# Tuning a minibinder against a YCII-related protein

Our target was a YCII-related domain-containing protein from the Rhizobium/Agrobacterium group.

Target sequence: MLAIRFALSDPAKADERNALVDEHKAHLRSGHVSILQSGPINDASGVYCGGVVVASVGSMDEMRQFSERDPFVMHGVYSSVSIYEWRPTISNRD

Starting binder: SDDEDEDNFNLAGLSPSEKRARLQKGQSATRRNYRRRKRQYYALLRKIRRNGGASEADKKRLRFLKDMIEYSKDNLKVIARRIAAL

This is the structural model for those sequences.
């Protein structure tokens, strides 16, 4: 199954984010889950506001455990984390 | 720059060898983080000995560094299990 984690970064935690970004990036490469795609998100004004991870998982609990081990979650860099099953039904190409 | 956020990549259809290469990148990055945090930890211990004691900021920093060292050790175990399962 596919799962998506949507996370919003706390703007008051920029120093903590900078101190932990290397461990965060290594976590994404650790293989806790099979990541299909990840990247930053920006708000409507084009300002960085968080990140998205799409992963192949055996259960939603696996995605939750992955997120709990993320240094950005463990240290409060993300102020909001939401996890959903993602079921893509439409795929368009040029 | 990409040092502020998560890596952006598409994994659809990766072969076992491509998956291994990505896990090996994560293993290398985790080992670098582990070594860096250990160097910081022992440098802070030397500073504390030179100063004759630890300030409250020093104690907080030691706890943080110890937590990050243990975090990297745990991740190396996960990465090793994932590589072995390919």
């Amino acid at each position: 199954m596919l799962a998506i984690r949507f996370a919003l970064s706390d703007p008051a935690k920029a120093d903590e984010r900078n101190a932990l970004v290397d461990e965060h990036k290594a976590h994404l490469r650790s293989g806790h889950v099979s990541i299909l795609q990840s990247g930053p998100i920006n708000d409507a004004s084009g300002v960085y506001c968080g990140g998205v991870v799409v992963a192949s998982v055996g259960s939603m609990d696996e995605m939750r455990q992955f997120s709990e081990r993320d240094p950005f979650v463990m240290h409060g860099v993300y102020s909001s984390v939401s996890i959903y099953e993602w079921r893509p039904t439409i795929s368009n190409r040029d | 720059s990409d040092d502020e956020d998560e890596d952006n990549f598409n994994l659809a259809g990766l072969s076992p060898s491509e998956k291994r290469a990505r896990l090996q990148k994560g293993q290398s990055a985790t080992r670098r983080n582990y070594r860096r945090r250990k160097r910081q930890y022992y440098a802070l211990l030397r500073k504390i000995r030179r100063n004759g004691g630890a300030s409250e900021a020093d104690k907080k920093r030691l706890r943080f560094l110890k937590d990050m060292i243990e975090y990297s050790k745990d991740n190396l175990k996960v990465i090793a299990r994932r590589i072995a399962a390919l």

Every structure and binding outcome here was predicted by computation, and none was measured in an assay.

## The binder's two helices and N-terminal loop

We began with N75L, in the binder's second helix, where N75 only grazed target H27, H32 and R69. The predicted verdict was stabilizing for binding, and this candidate became the working design, the base for further mutations. L75 settled against target A26 and S30, suggesting that these small residues suited a nonpolar neighbour better than an amide.

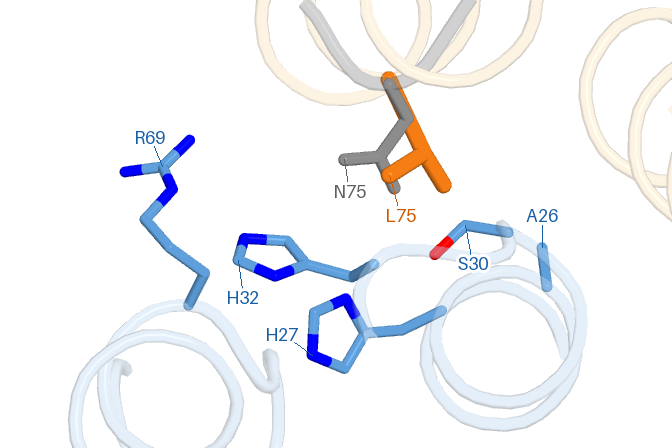
N75L near target A26, H27 and S30, with the old side chain gray, the new one orange and target residues blue. Dashes in these pictures mark polar contacts in a single prediction; the discussion ignores those that don't recur across predictions.

Next came D2W+R37Q. In the binder's loop, D2 rested on target K25; in its first helix, R37 made a salt bridge to target E23 and a hydrogen bond to the A19 backbone. This was predicted to be a far poorer binder than the working design. No reliable pose emerged. Losing the salt bridge was a plausible cause, though the bulky tryptophan could have contributed.

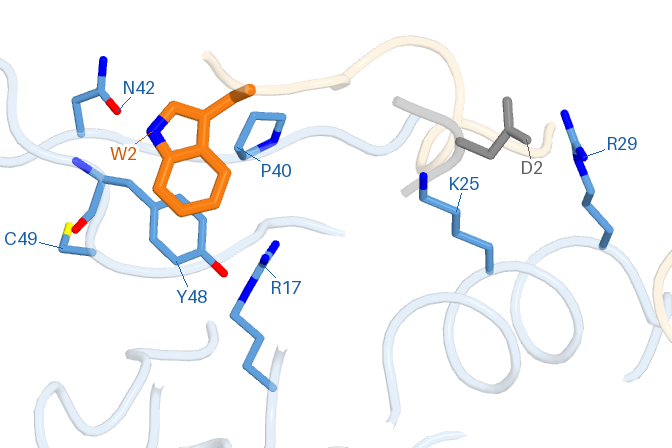
D2W laid onto the earlier pose, near target K25, R29 and P40.

D3E+G26Y changed binder D3, which paired with target R17, and first-helix G26, which brushed target R29. The substitutions were predicted to reduce affinity sharply, and were dropped. The binder could not be placed with confidence, so crowding by the tyrosine was only a guess.

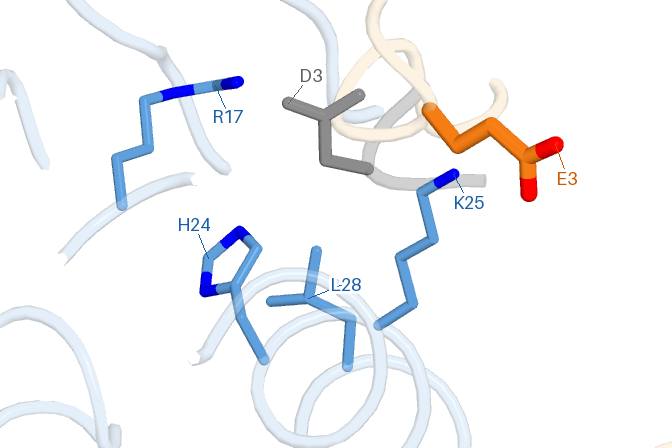
D3E laid onto the earlier pose, near target R17, H24, K25 and L28.

A29Q+I79T involved both helices: binder A29 had no lasting contact, and I79 leaned on target S30. The pair was predicted to tighten binding, and both mutations were carried forward. Q29 lay against target A26 and hydrogen-bonded to target R29, while T79 bonded to the target's S30 backbone. Neutral polar groups apparently found partners here, though neither mutation could claim the gain alone.

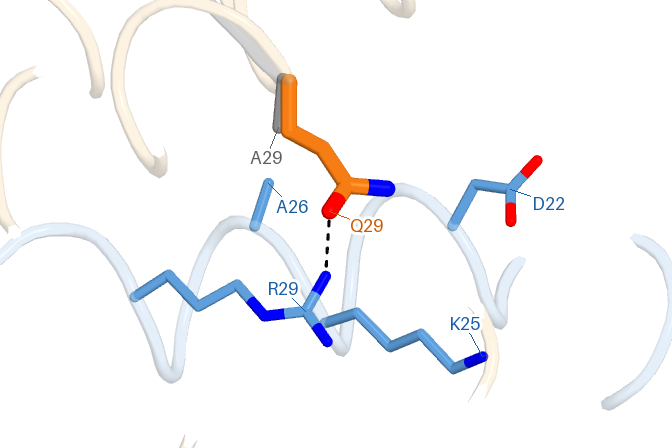
A29Q beside target D22, K25, A26 and R29.

Back in the loop, D7E+L11M altered binder D7, salt-bridged to target R29, and L11, which skimmed target S34 and I35. The computed verdict was neutral, so the working design stood. E7 lost the bridge while M11 met target L36, perhaps trading an ionic contact for a hydrophobic one.

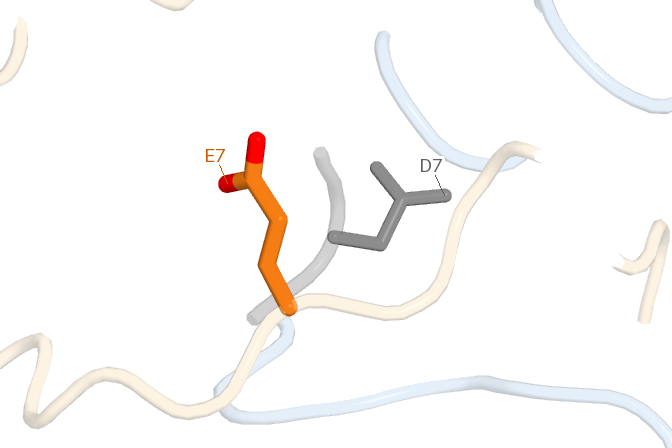
D7E, with the old binder laid onto the new pose and no target residue close enough to draw.

## Around target E23

Y71D replaced a second-helix tyrosine that touched target E23, P71 and M74 and hydrogen-bonded to H27 and the R69 backbone. It was expected to make a much poorer binder, and was discarded. There was no trustworthy pose to inspect, but a carboxylate might have been repelled by target E23 and costly to bury.

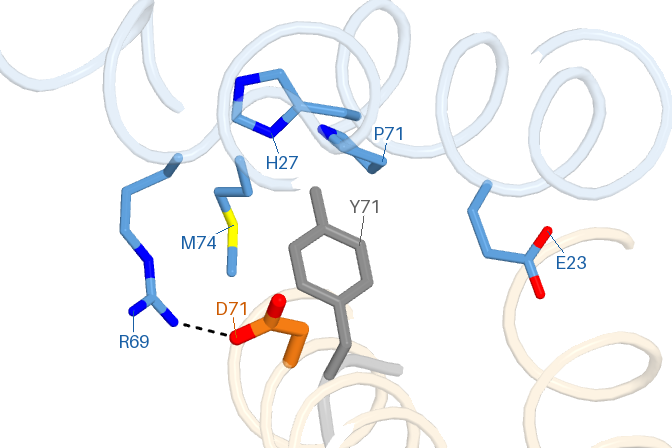
Y71D among target E23, H27, R69, P71 and M74.

Q29E+R37E put acids at binder Q29, the partner of target A26 and R29, and binder R37, the partner of target A19 and E23. Modelled affinity fell steeply, and neither was kept. The pose was again uncertain. Reversing the charge opposite target E23 plausibly turned attraction into repulsion, although the two effects were not separated.

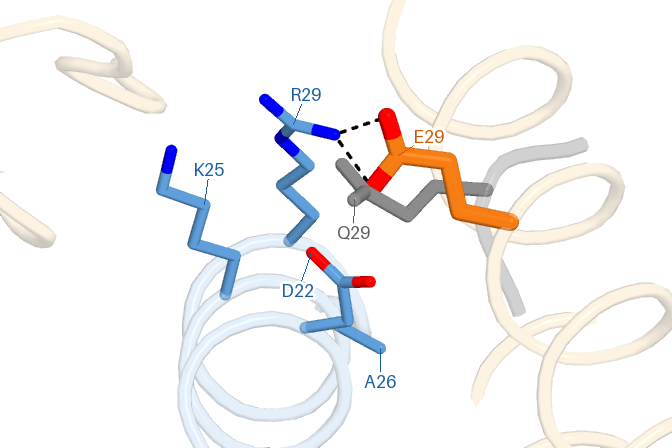
Q29E beside target D22, K25, A26 and R29.

R37H changed only that arginine, with its links to target A19 and E23. This candidate was predicted to be far looser, and was set aside. H37 still hydrogen-bonded to target E23, but the salt bridge and backbone bond disappeared, and binder M68 lost its packing against target L20 and E23. A shorter, mostly neutral side chain apparently could not substitute for arginine's reach and charge.

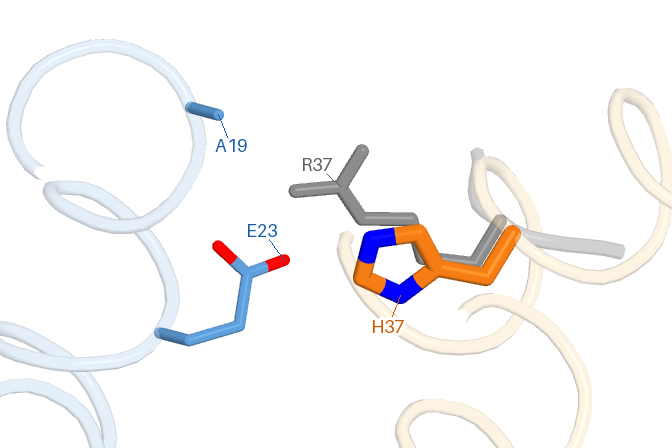
R37H facing target A19 and E23.

## Target R29 and the nearby strand

F9Y added a hydroxyl to a binder loop residue in glancing contact with target L36 and Q37. The prediction was neutral for binding, and F9 stayed. Y9 remained at the fringe of target I35, L36 and Q37, presumably too loosely engaged for the hydroxyl to matter.

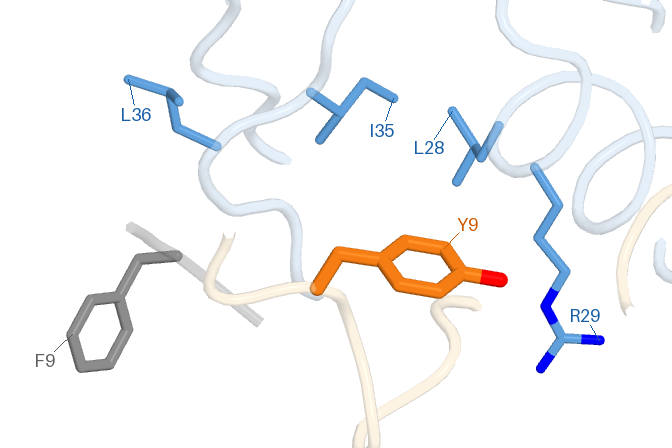
F9Y near target L28, R29, I35 and L36, with the old binder laid onto the new pose.

D7E then appeared alone, lengthening the binder acid that paired with target R29. It was computed to be on par with the working design, and was not adopted. This time E7 kept the salt bridge, suggesting that the loop could accommodate either length.

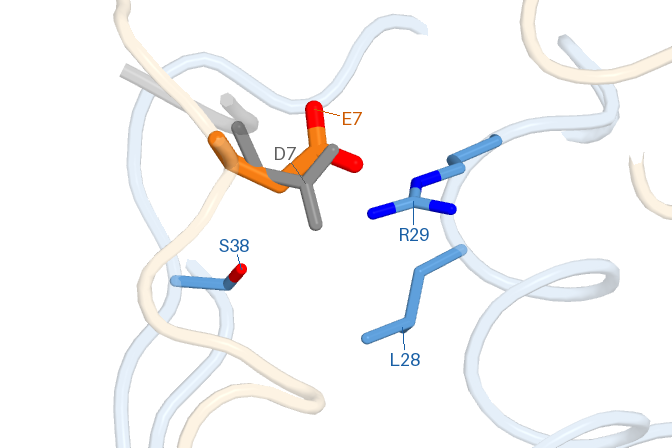
D7E near target L28, R29 and S38.

N10R+L23R changed two lightly engaged binder residues: N10, near target L36, and first-helix L23, near target R29, S30 and G31. The substitutions lowered predicted affinity and were left behind. R23 reached target G31 and hydrogen-bonded to S34, but the pose shifted. Binder R82 lost its own bond to target S34, and binder L75 left target H27, so the new contacts may have cost better ones.

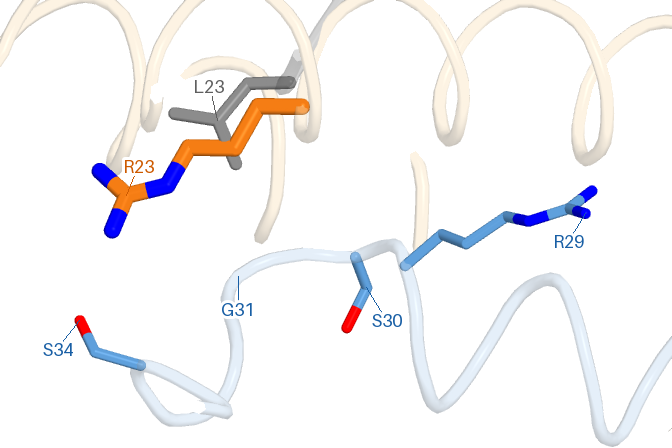
L23R beside target R29, S30, G31 and S34.

## Along the target's helices

Q29D+T79I replaced the binder residues that hydrogen-bonded to target R29 and the S30 backbone. Predicted binding was looser, so Q29 and T79 stayed. D29 formed a salt bridge with target R29, but no longer packed against A26, and I79 touched target S30 without the hydrogen bond. Binder K25 also came near the like-charged target R29. The new bridge seemingly could not offset all this.

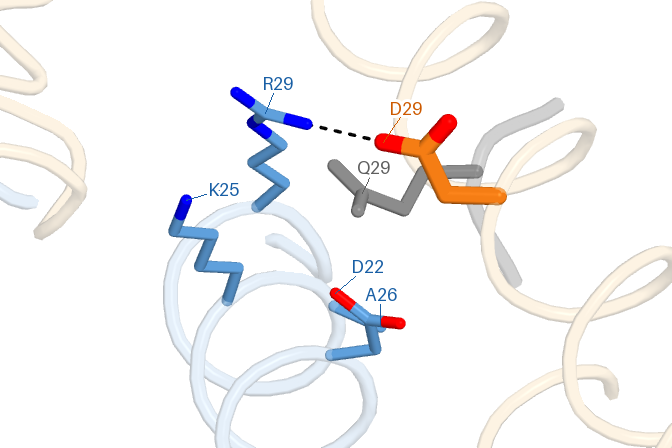
Q29D beside target D22, K25, A26 and R29.

Y71H+R82K changed the binder tyrosine lying against target E23, H27 and P71, and the second-helix arginine bonded to target S34 and the G31 backbone. The modelled verdict was neutral, and neither was retained. H71 preserved the hydrogen bonds to target H27 and the R69 backbone, while K82 simply rested on target G31. Histidine may have covered much of tyrosine's role.

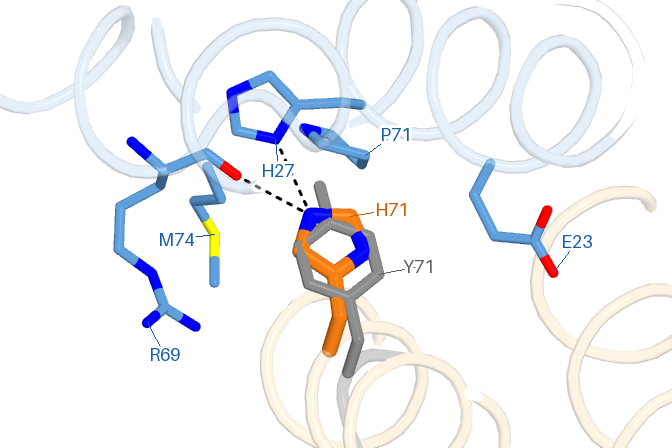
Y71H among target E23, H27, R69, P71 and M74.

In L11A+N33H, binder L11 had only brushed target S34 and I35, while first-helix N33 sat against target D22 and bonded to its backbone. The result was predicted to be a far poorer binder, and went no further. A11 gained a backbone bond with target L36, but H33 lost the bond to target D22, and binder R82 lost its bond to target S34. Asparagine's geometry may have mattered, though it was not tested alone.

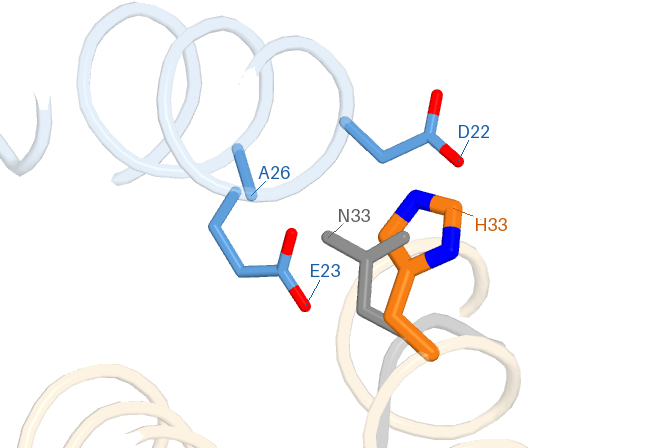
N33H near target D22, E23 and A26.

Y71N+R82K revisited the binder residues bonded to target H27 and R69, and to G31 and S34. Predicted affinity was about unchanged, and the working design stood. N71 scarcely reached target E23, R69 and P71, and K82 again lay on target G31. Binder D3 gained a salt bridge to target R17, but the contacts did not really explain this tolerance. It hinted that aspartate's problem at binder position 71 had been charge more than size.

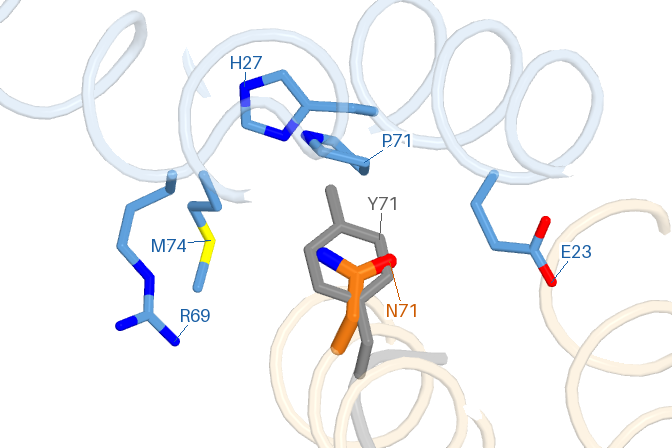
Y71N among target E23, H27, R69, P71 and M74.

## The binder's loop and first helix

F9Y+N10T changed adjacent binder residues, both in marginal contact with target L36. This candidate was predicted to be tighter, and became the working design. The pose shifted: Y9 nestled against target K25, L28, R29 and I35, and T10 hydrogen-bonded to the target's L36 backbone. Binder A12 paired backbone to backbone with target I35, while binder D7 gave up its salt bridge. Since F9Y alone had been neutral, threonine, by itself or with tyrosine, presumably helped seat the loop along the strand.

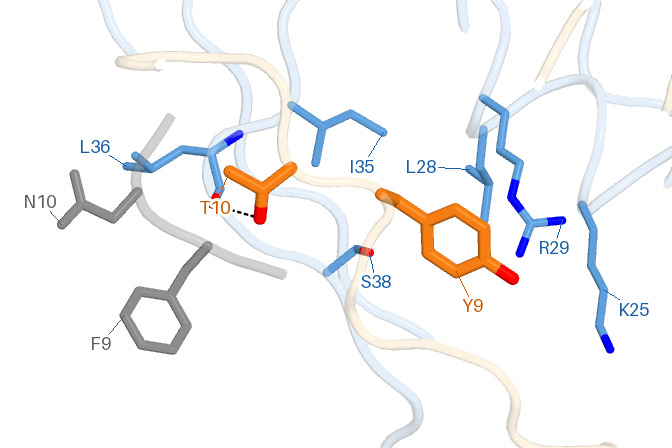
F9Y+N10T near target K25, L28, R29, I35 and L36, with the old binder laid onto the new pose.

R37V placed a small hydrophobic residue where the binder's arginine held target A19 and E23. The predicted verdict was destabilizing for binding, and R37 stayed. V37 hardly reached target E23, and binder R36 lost its salt bridge to target D22. Once again, this acidic patch seemed to prefer a long, positive side chain.

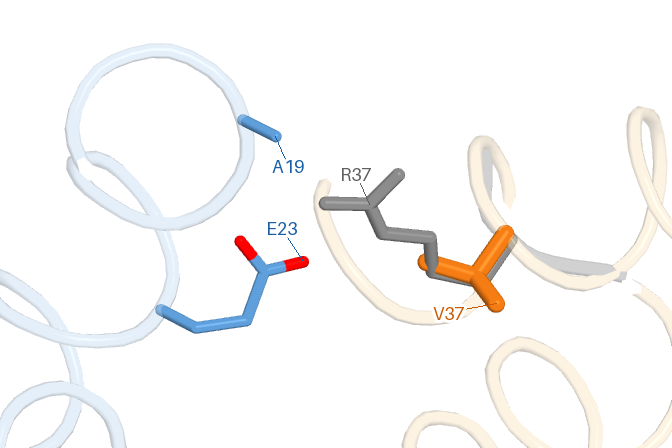
R37V facing target A19 and E23.

Y9F+Q29A trimmed binder Y9, which lay against target K25, L28, R29 and I35, and binder Q29, which touched target K25 and A26 and bonded to R29. It was expected to be a poorer binder, and was not kept. F9 held most of its packing and gained a backbone bond to target S38, but left target K25, while A29 made no stable contact. Either loss could have been responsible.

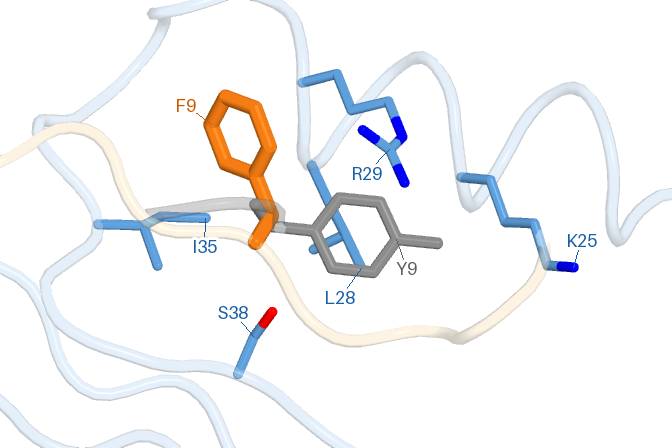
Y9F near target K25, L28, R29, I35 and S38.

## The whole interface

The best design carried F9Y+N10T+A29Q+N75L+I79T. It was predicted to bind far better than the start, with a confidently modelled interface.

Final binder: SDDEDEDNYTLAGLSPSEKRARLQKGQSQTRRNYRRRKRQYYALLRKIRRNGGASEADKKRLRFLKDMIEYSKDLLKVTARRIAAL

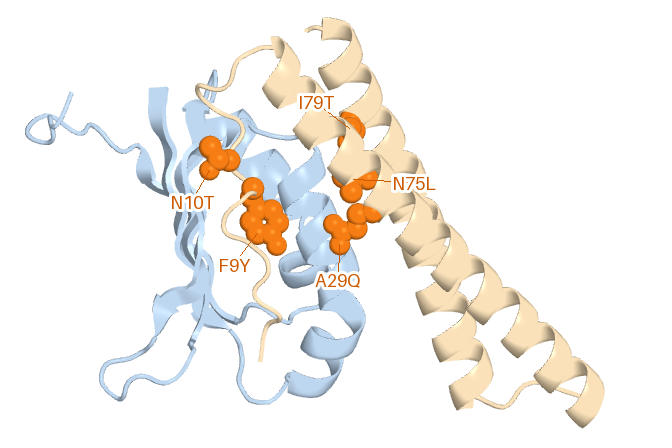
The final complex, with the target pale blue, the binder pale orange and side chains that differ from the start as orange spheres.

So what did this target want? On the binder's first helix, the predictions favored R37 opposite target E23, with R36 and N33 engaging the same acidic patch. Every candidate that replaced R37 fared worse. On the second helix, they favored hydrophobic L75 over target A26 and S30, while binder F64 and M68, never varied, covered target L20 and H75. The neutral hydrogen-bonding residues Q29 and T79 were favored together, reaching target R29 and S30. In the binder's loop, the preference was for aromatic Y9 with small, polar T10, and a backbone paired to the target's strand.

Binder position 71 accepted tyrosine or, alongside R82K, histidine or asparagine. The predictions argued against an acid there, and against adding charged contacts at the expense of existing packing and hydrogen bonds.